# Shaping a nanobody against a Pasteurella YrhB domain

The target is a YrhB domain-containing protein from Pasteurella, possibly a single domain of it.

Target sequence: MITKQYAQNKIEKLLKSDFKDQVVILEEATIESKFCWVFFYQSKKYIETQDFSYQLAGNAPYIVSKIDGAIEETGTAYNIAHYIDIFENKMKRSKI

Starting nanobody: EVQLVESGGGLVQPGGSLRLSCTTSTSISNILVTGWYRQAPGKQRELVASILFDGYTKYADSMKGRFTISRDNARNTVFLEMNNLTTEDTAVYYCNAIVYEPGGYLSIYWGQGTQVTVSS

The two are predicted to dock like this:
Amino acid sequence: MITKQYAQNKIEKLLKSDFKDQVVILEEATIESKFCWVFFYQSKKYIETQDFSYQLAGNAPYIVSKIDGAIEETGTAYNIAHYIDIFENKMKRSKI
Amino acid sequence: EVQLVESGGGLVQPGGSLRLSCTTSTSISNILVTGWYRQAPGKQRELVASILFDGYTKYADSMKGRFTISRDNARNTVFLEMNNLTTEDTAVYYCNAIVYEPGGYLSIYWGQGTQVTVSS
């Protein structure tokens, strides 16, 4: 299985491509599940200033598979447990 | 908007214990992460501990074994139990909440802080 740091590095690379150095992973919010990690991110400037004009919207968290490092973007319509359950059920079926 | 109110700070002798409380204006089961940060004079604010919506806890390495974060969902309250305190634990302790809101907003809220002073 891949490490958390390897998964985080993949997401940081993706975020740098999309946002350059303007965002950061909120490590305190990172979730570990049986078959995946979930990474949340937000604007550095929003974090530093608490100014809502810098707040990102629609920045759904990313799921990274512990098995192969595949990245899936989640959604914003449901809580994160919903998206984790979908991913975990899919992984259980794949192993059978 | 989420409001956070800290309590339980005060003066304690070295080796002593305190319990901090953070009461939230919304159900903590709906908050992605609740946590405690601290800031000593002249230093940057640092993470102490956090608790995720599913109850999973995280600690800064220097706090392991001495501090315990927990929650009471019925009271909308998160606790920080602090044991074996030293003068280096003197700081203002801030409650923090990270909320994942509909529409994809990840909002961050802070309390006003509670002073902890460890002194003989």

The site spans helices, strands and loops, with hydrophobic residues such as Leu26, Ile31 and Phe40 alongside polar Glu28 and Gln55. All structures and binding effects here are computed, not measured in a laboratory.

Each candidate is compared with the parent, the best design so far. Mutations are always in the binder, and numbering is sequential along each chain rather than by an antibody scheme.

## K58L

Binder Lys58, in CDR2, hydrogen-bonds to the target backbone at Glu27, Glu28 and Thr30. Is K58L likely to gain or lose affinity?

Likely neither, so the parent stays. The pose shifts and Leu58 rests against target Glu32. New packing by binder Leu32 on target Ile31, Ile80 and Ala81 may offset the lost bonds.

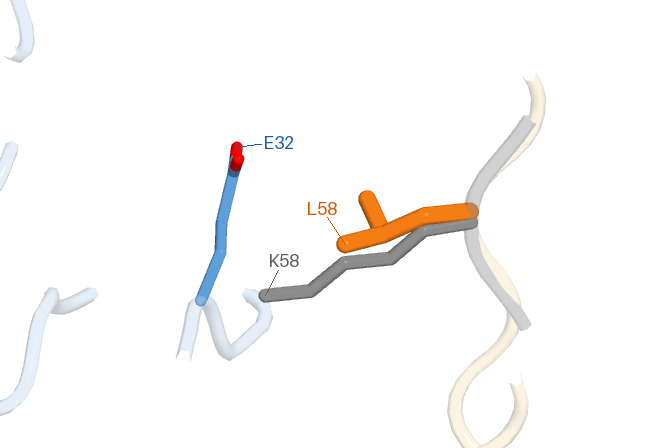
K58L near target Glu32, with the old binder overlaid on the new pose; in close-ups, old side chains are gray, new ones orange and target residues blue. Here and below, any dashes link polar atoms that lie close in one sampled model; the description keeps to bonds found in a majority of the models.

## L52K and I108Y

Binder Leu52 (CDR2) touches target Ile31, while Ile108 (CDR3) lies against target Leu26, Tyr46 and Ile47. Should this pair of mutations be avoided?

Yes, predicted binding drops. No reliable pose emerges. Either added charge or added bulk could disturb these hydrophobic contacts.

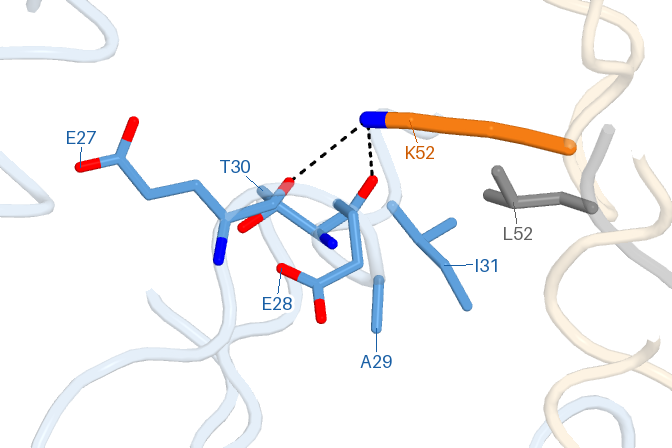
L52K with target residues Glu27 through Ile31.

## V99I and Y100L

In CDR3, Val99 has no lasting target contact, while Tyr100 packs against target Phe40 and Pro61 and hydrogen-bonds to the Gly75 backbone. Does this candidate at least match the parent?

No, it is predicted to fall short. Neither new residue holds a contact, suggesting that leucine lacks the ring's reach.

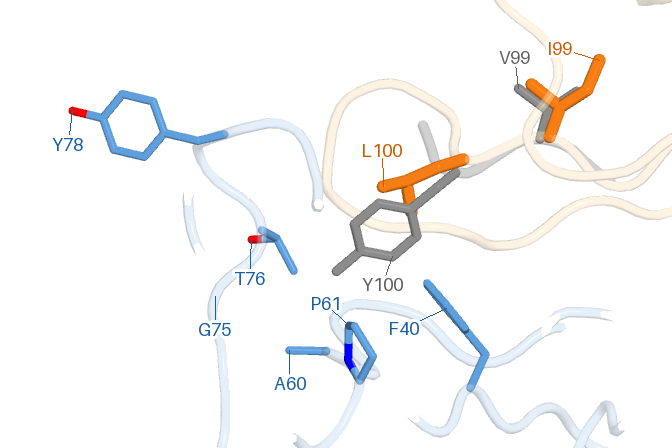
V99I and Y100L with target Phe40, Pro61 and Gly75.

## Y100R and L106A

This candidate replaces Tyr100 and also CDR3's Leu106, which covers target Leu26 and Phe40. Does it weaken or strengthen binding?

It weakens predicted binding. In a different pose, Arg100 meets target Asn79 and Ala106 retains only Phe40. Both mutations remove hydrophobic surface that probably anchors the loop.

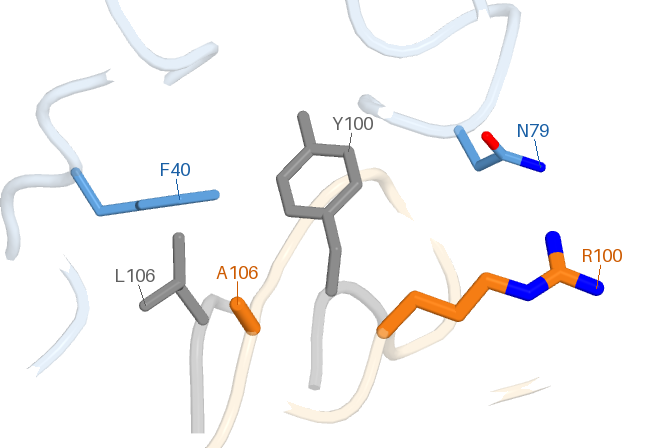
Y100R and L106A with target Phe40 and Asn79, the old binder overlaid on the new pose.

## F53H

Binder Phe53, in CDR2, bridges target Ile31 and Ile80. True or false: F53H would favor binding?

False; the model disfavors it. His53 keeps Ile31 but loses Ile80. A smaller, polar ring seems a poorer partner for these isoleucines.

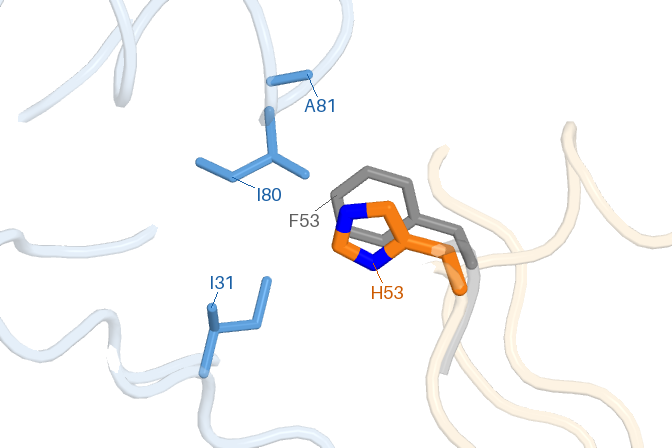
F53H with target Ile31, Ile80 and Ala81.

## L32I and L106F

Binder Leu32, in CDR1, and Leu106 both press against target Phe40. Is affinity likely to rise or fall with L32I and L106F?

It is likely to fall, and the pose becomes uncertain. Both replacements are hydrophobic, so shape may be the problem, though neither can be singled out.

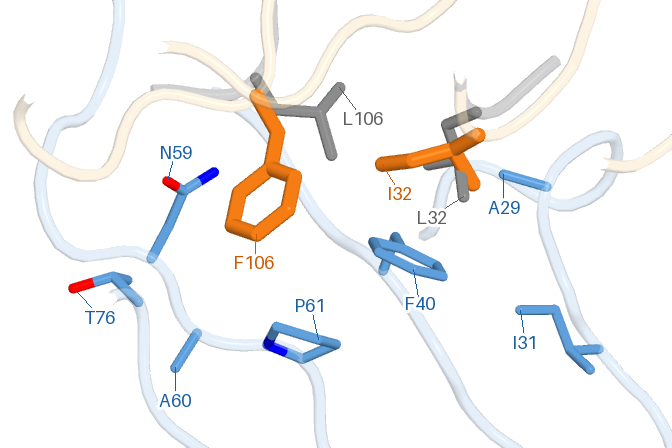
L32I and L106F with target Ala29, Ile31, Phe40 and Pro61.

## Y100W

Binder Tyr100 rests on target Phe40 and Pro61, with a hydrogen bond to Gly75. Should Y100W be avoided?

No, it boosts predicted binding and becomes the parent. Trp100 keeps Phe40 and Pro61 and reaches target Thr76, Asn79, Ile80 and Tyr83. The broader ring apparently more than repays the lost hydrogen bond. Binder Lys58 now lies near the similarly charged target Lys4.

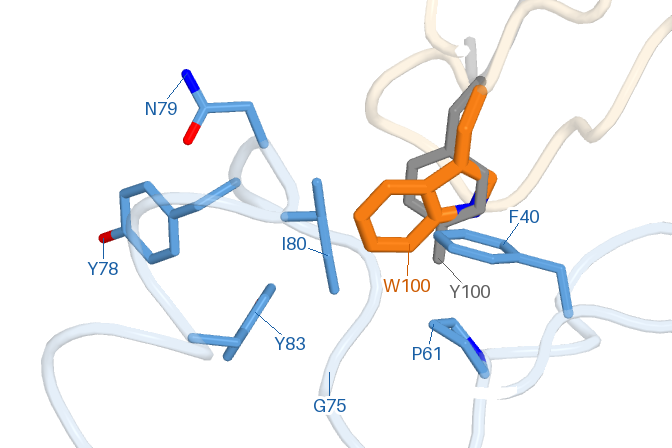
Y100W with target Phe40, Pro61, Asn79, Ile80 and Tyr83.

## K58S and I108W

Binder Lys58 still bonds to the target backbone, and Ile108 touches target Leu26, Tyr46 and Ile47. Is this candidate at least as good as the parent?

No, it is predicted to fall far short, with no dependable pose. Since an earlier candidate tolerates losing Lys58, crowding by Trp108 is a plausible but unproven cause.

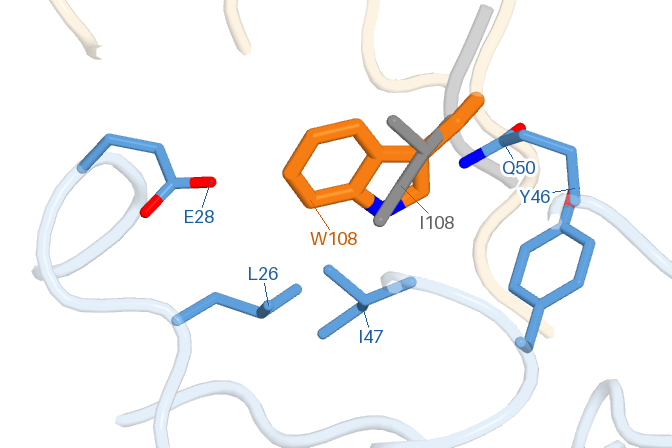
I108W with target Leu26, Tyr46 and Ile47.

## L52F and S107V

Binder Leu52 touches target Ile31, and Ser107, in CDR3, hydrogen-bonds to target Gln55. Do L52F and S107V weaken or strengthen binding?

They weaken it in the model. Binder Phe52 adds target Ala29, but Val107 has no hydroxyl for Gln55 and only grazes the surface. Binder Tyr37 also loses its bond to target Glu28.

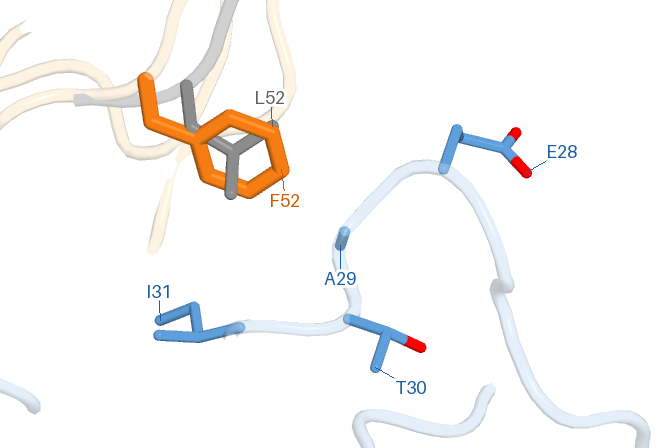
L52F with target Glu28 through Ile31.

## L52F and S107T

The same binder residues change, Leu52 beside target Ile31 and Ser107 beside target Gln55. True or false: L52F with S107T would favor binding?

True, by prediction, and both carry forward. Binder Phe52 spans target Ala29, Thr30 and Ile31, while Thr107 keeps the Gln55 bond and touches the target's own Phe52. Only position 107 differs from the previous candidate, so its hydroxyl probably matters. The separate contribution of L52F is unknown.

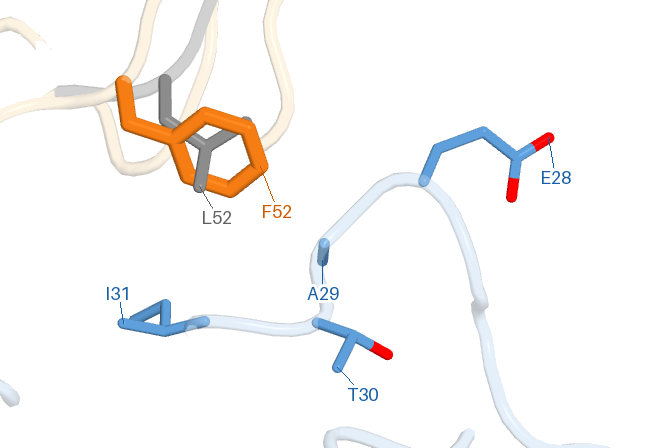
L52F with target Glu28, Ala29, Thr30 and Ile31.

## F52T and T107L

Binder Phe52 covers target Ala29 through Ile31, and Thr107 bonds to target Gln55. Are F52T and T107L likely to gain or lose affinity?

They are likely to lose a great deal. Thr52 makes no lasting contact, and Leu107 merely brushes target Tyr46 and Gln55. Losing both ring packing and a hydrogen bond could explain this.

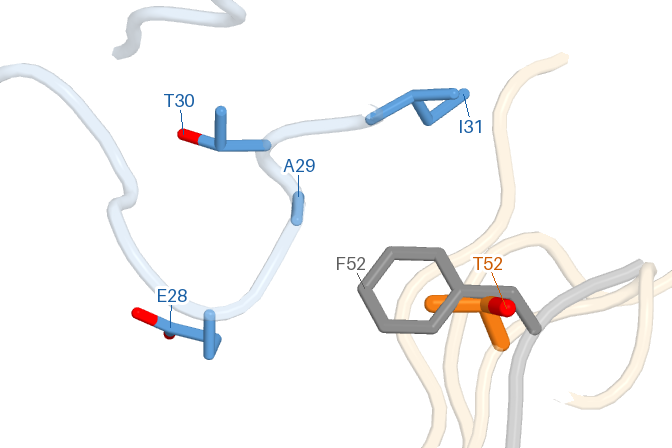
F52T with target Glu28 through Ile31.

## F53L and T107S

Binder Phe53 now contacts target Ile31, Ile80 and Ala81, while Thr107 meets target Phe52 and Gln55. Should this pair be avoided?

Yes, predicted binding drops sharply and no clear pose forms. Serine supports a pose in earlier designs, so suspicion leans toward the lost ring at 53.

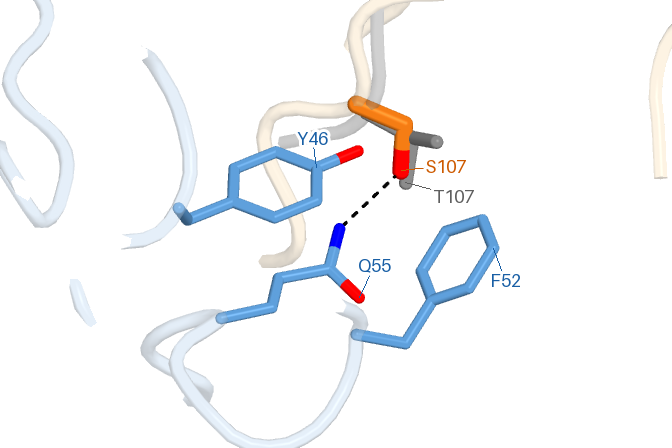
T107S with target Tyr46, Phe52 and Gln55.

## W100M and P102Q

Binder Trp100 packs against target residues including Phe40, Pro61 and Thr76, and Pro102 skims target Thr76 and Ala77. Does this candidate match the parent or better?

No, it is predicted to be far weaker. Met100 keeps only Pro61, Gln102 holds no contact, and binder Gly103 loses its backbone bond to target Thr76. Reduced packing and a looser loop may both contribute.

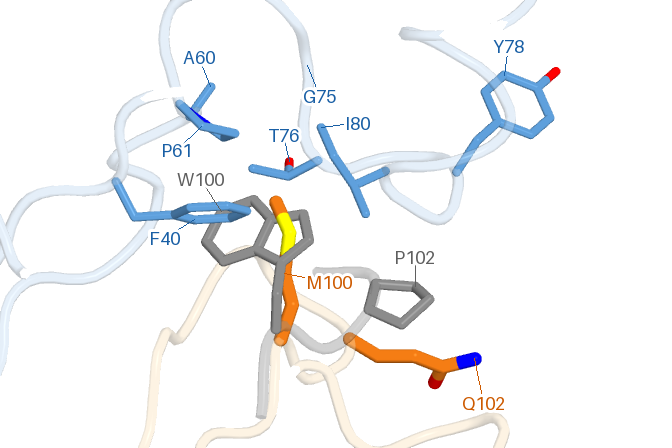
W100M and P102Q with target Phe40, Pro61 and Thr76.

## F53M

Binder Phe53, against target Ile31, Ile80 and Ala81, changes alone. Does F53M weaken or strengthen binding?

It greatly weakens predicted binding, leaving no trustworthy pose. Together with the histidine and leucine results, this suggests the patch needs a ring that is both flat and nonpolar.

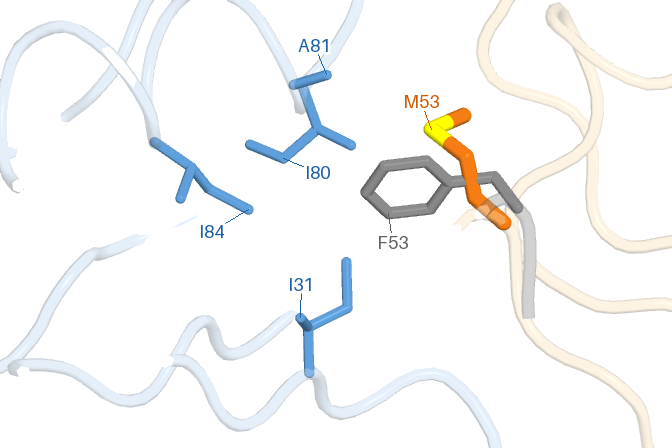
F53M with target Ile31, Ile80, Ala81 and Ile84.

## L32Y and G104A

Binder Leu32 nestles against target Ala29, Ile31 and Phe40, and Gly104 forms a backbone hydrogen bond with target Gly58. True or false: these mutations would favor binding?

False; the model strongly disfavors them and finds no convincing pose. Tyrosine may be too large, or alanine may distort the CDR3 backbone.

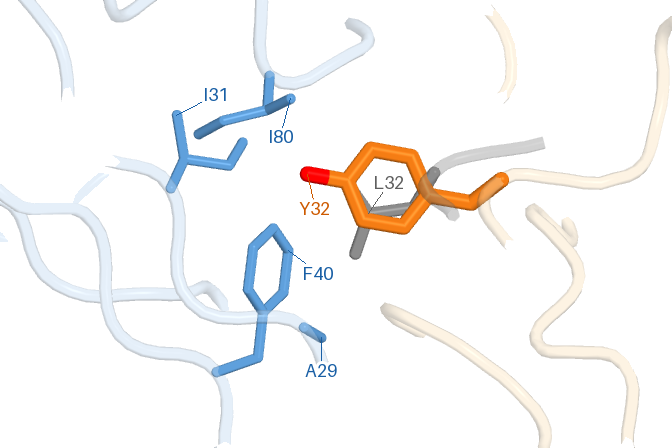
L32Y with target Ala29, Ile31, Phe40 and Ile80.

## T34V and V99I

Neither binder Thr34, in CDR1, nor Val99 has a lasting target contact. Is this candidate likely to gain or lose affinity?

It is likely to gain, and it becomes the parent. The new residues also stay off the target, while binder Trp100 trades target Ala60 for Ile80. Contacts do not clearly explain the gain; better packing within the nanobody is one possibility.

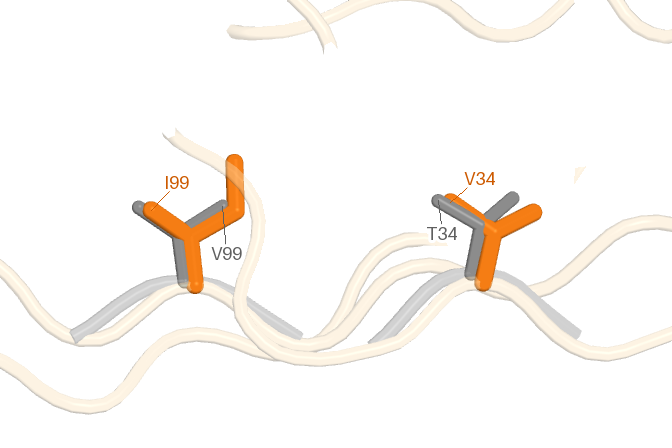
T34V and V99I, with no target residue close enough to draw.

## L32D and F52Y

Binder Leu32 touches target Ala29 and Phe40, and binder Phe52 lies along target Ala29 through Ile31. Should L32D with F52Y be avoided?

Yes, predicted binding drops steeply. Asp32 moves to target Ile80, Tyr52 shifts to Ile31 and Glu32, and binder Ile98 and Leu106 both release target Leu26. Added charge and polarity probably suit this hydrophobic surface poorly.

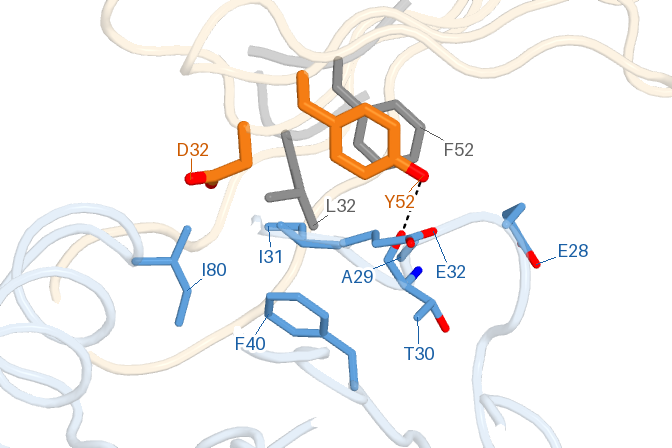
L32D and F52Y with target Ala29, Ile31, Glu32, Phe40 and Ile80.

## F52H

Binder Phe52, packed on target Ala29, Thr30 and Ile31, changes alone. Is F52H at least as good as the parent?

No, it is predicted to fall short. His52 keeps Ala29 and bonds to the target's Glu28 backbone, but gives up Thr30 and Ile31. The new bond seems not to replace that packing.

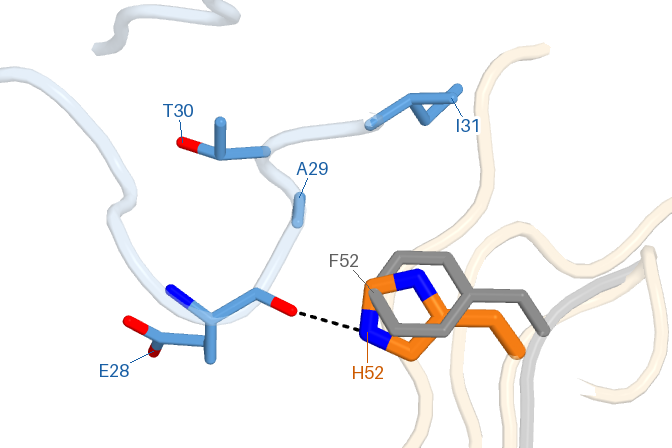
F52H with target Glu28 through Ile31.

## What this target wants

The best design carries T34V, L52F, V99I, Y100W and S107T. It has a confidently modelled interface and is predicted to bind far better than the start.

Final sequence: EVQLVESGGGLVQPGGSLRLSCTTSTSISNILVVGWYRQAPGKQRELVASIFFDGYTKYADSMKGRFTISRDNARNTVFLEMNNLTTEDTAVYYCNAIIWEPGGYLTIYWGQGTQVTVSS

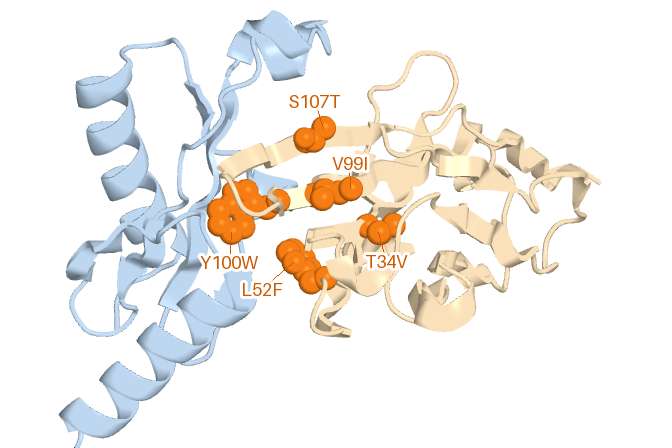
The final complex, with the target pale blue, the binder pale orange and side chains that differ from the start as orange spheres.

The predictions favor large, nonpolar rings on the binder: Trp100 across target Phe40, Pro61 and Ile80, Phe53 between target Ile31 and Ile80, and Phe52 along target Ala29 through Ile31. At binder position 107 they favor a small hydroxyl side chain that bonds to target Gln55.

Binder Leu32, Ile98, Leu106 and Ile108 supply aliphatic packing around target Leu26 and Phe40, while Gly103 and Gly104 provide backbone bonds. Away from the interface, Val34 and Ile99 are favored as a pair.

The predictions argue against shrinking the rings or making them polar, and against removing the hydroxyl at 107. Bulky aromatics at 32, 106 and 108 also look risky, although each appears only alongside another mutation.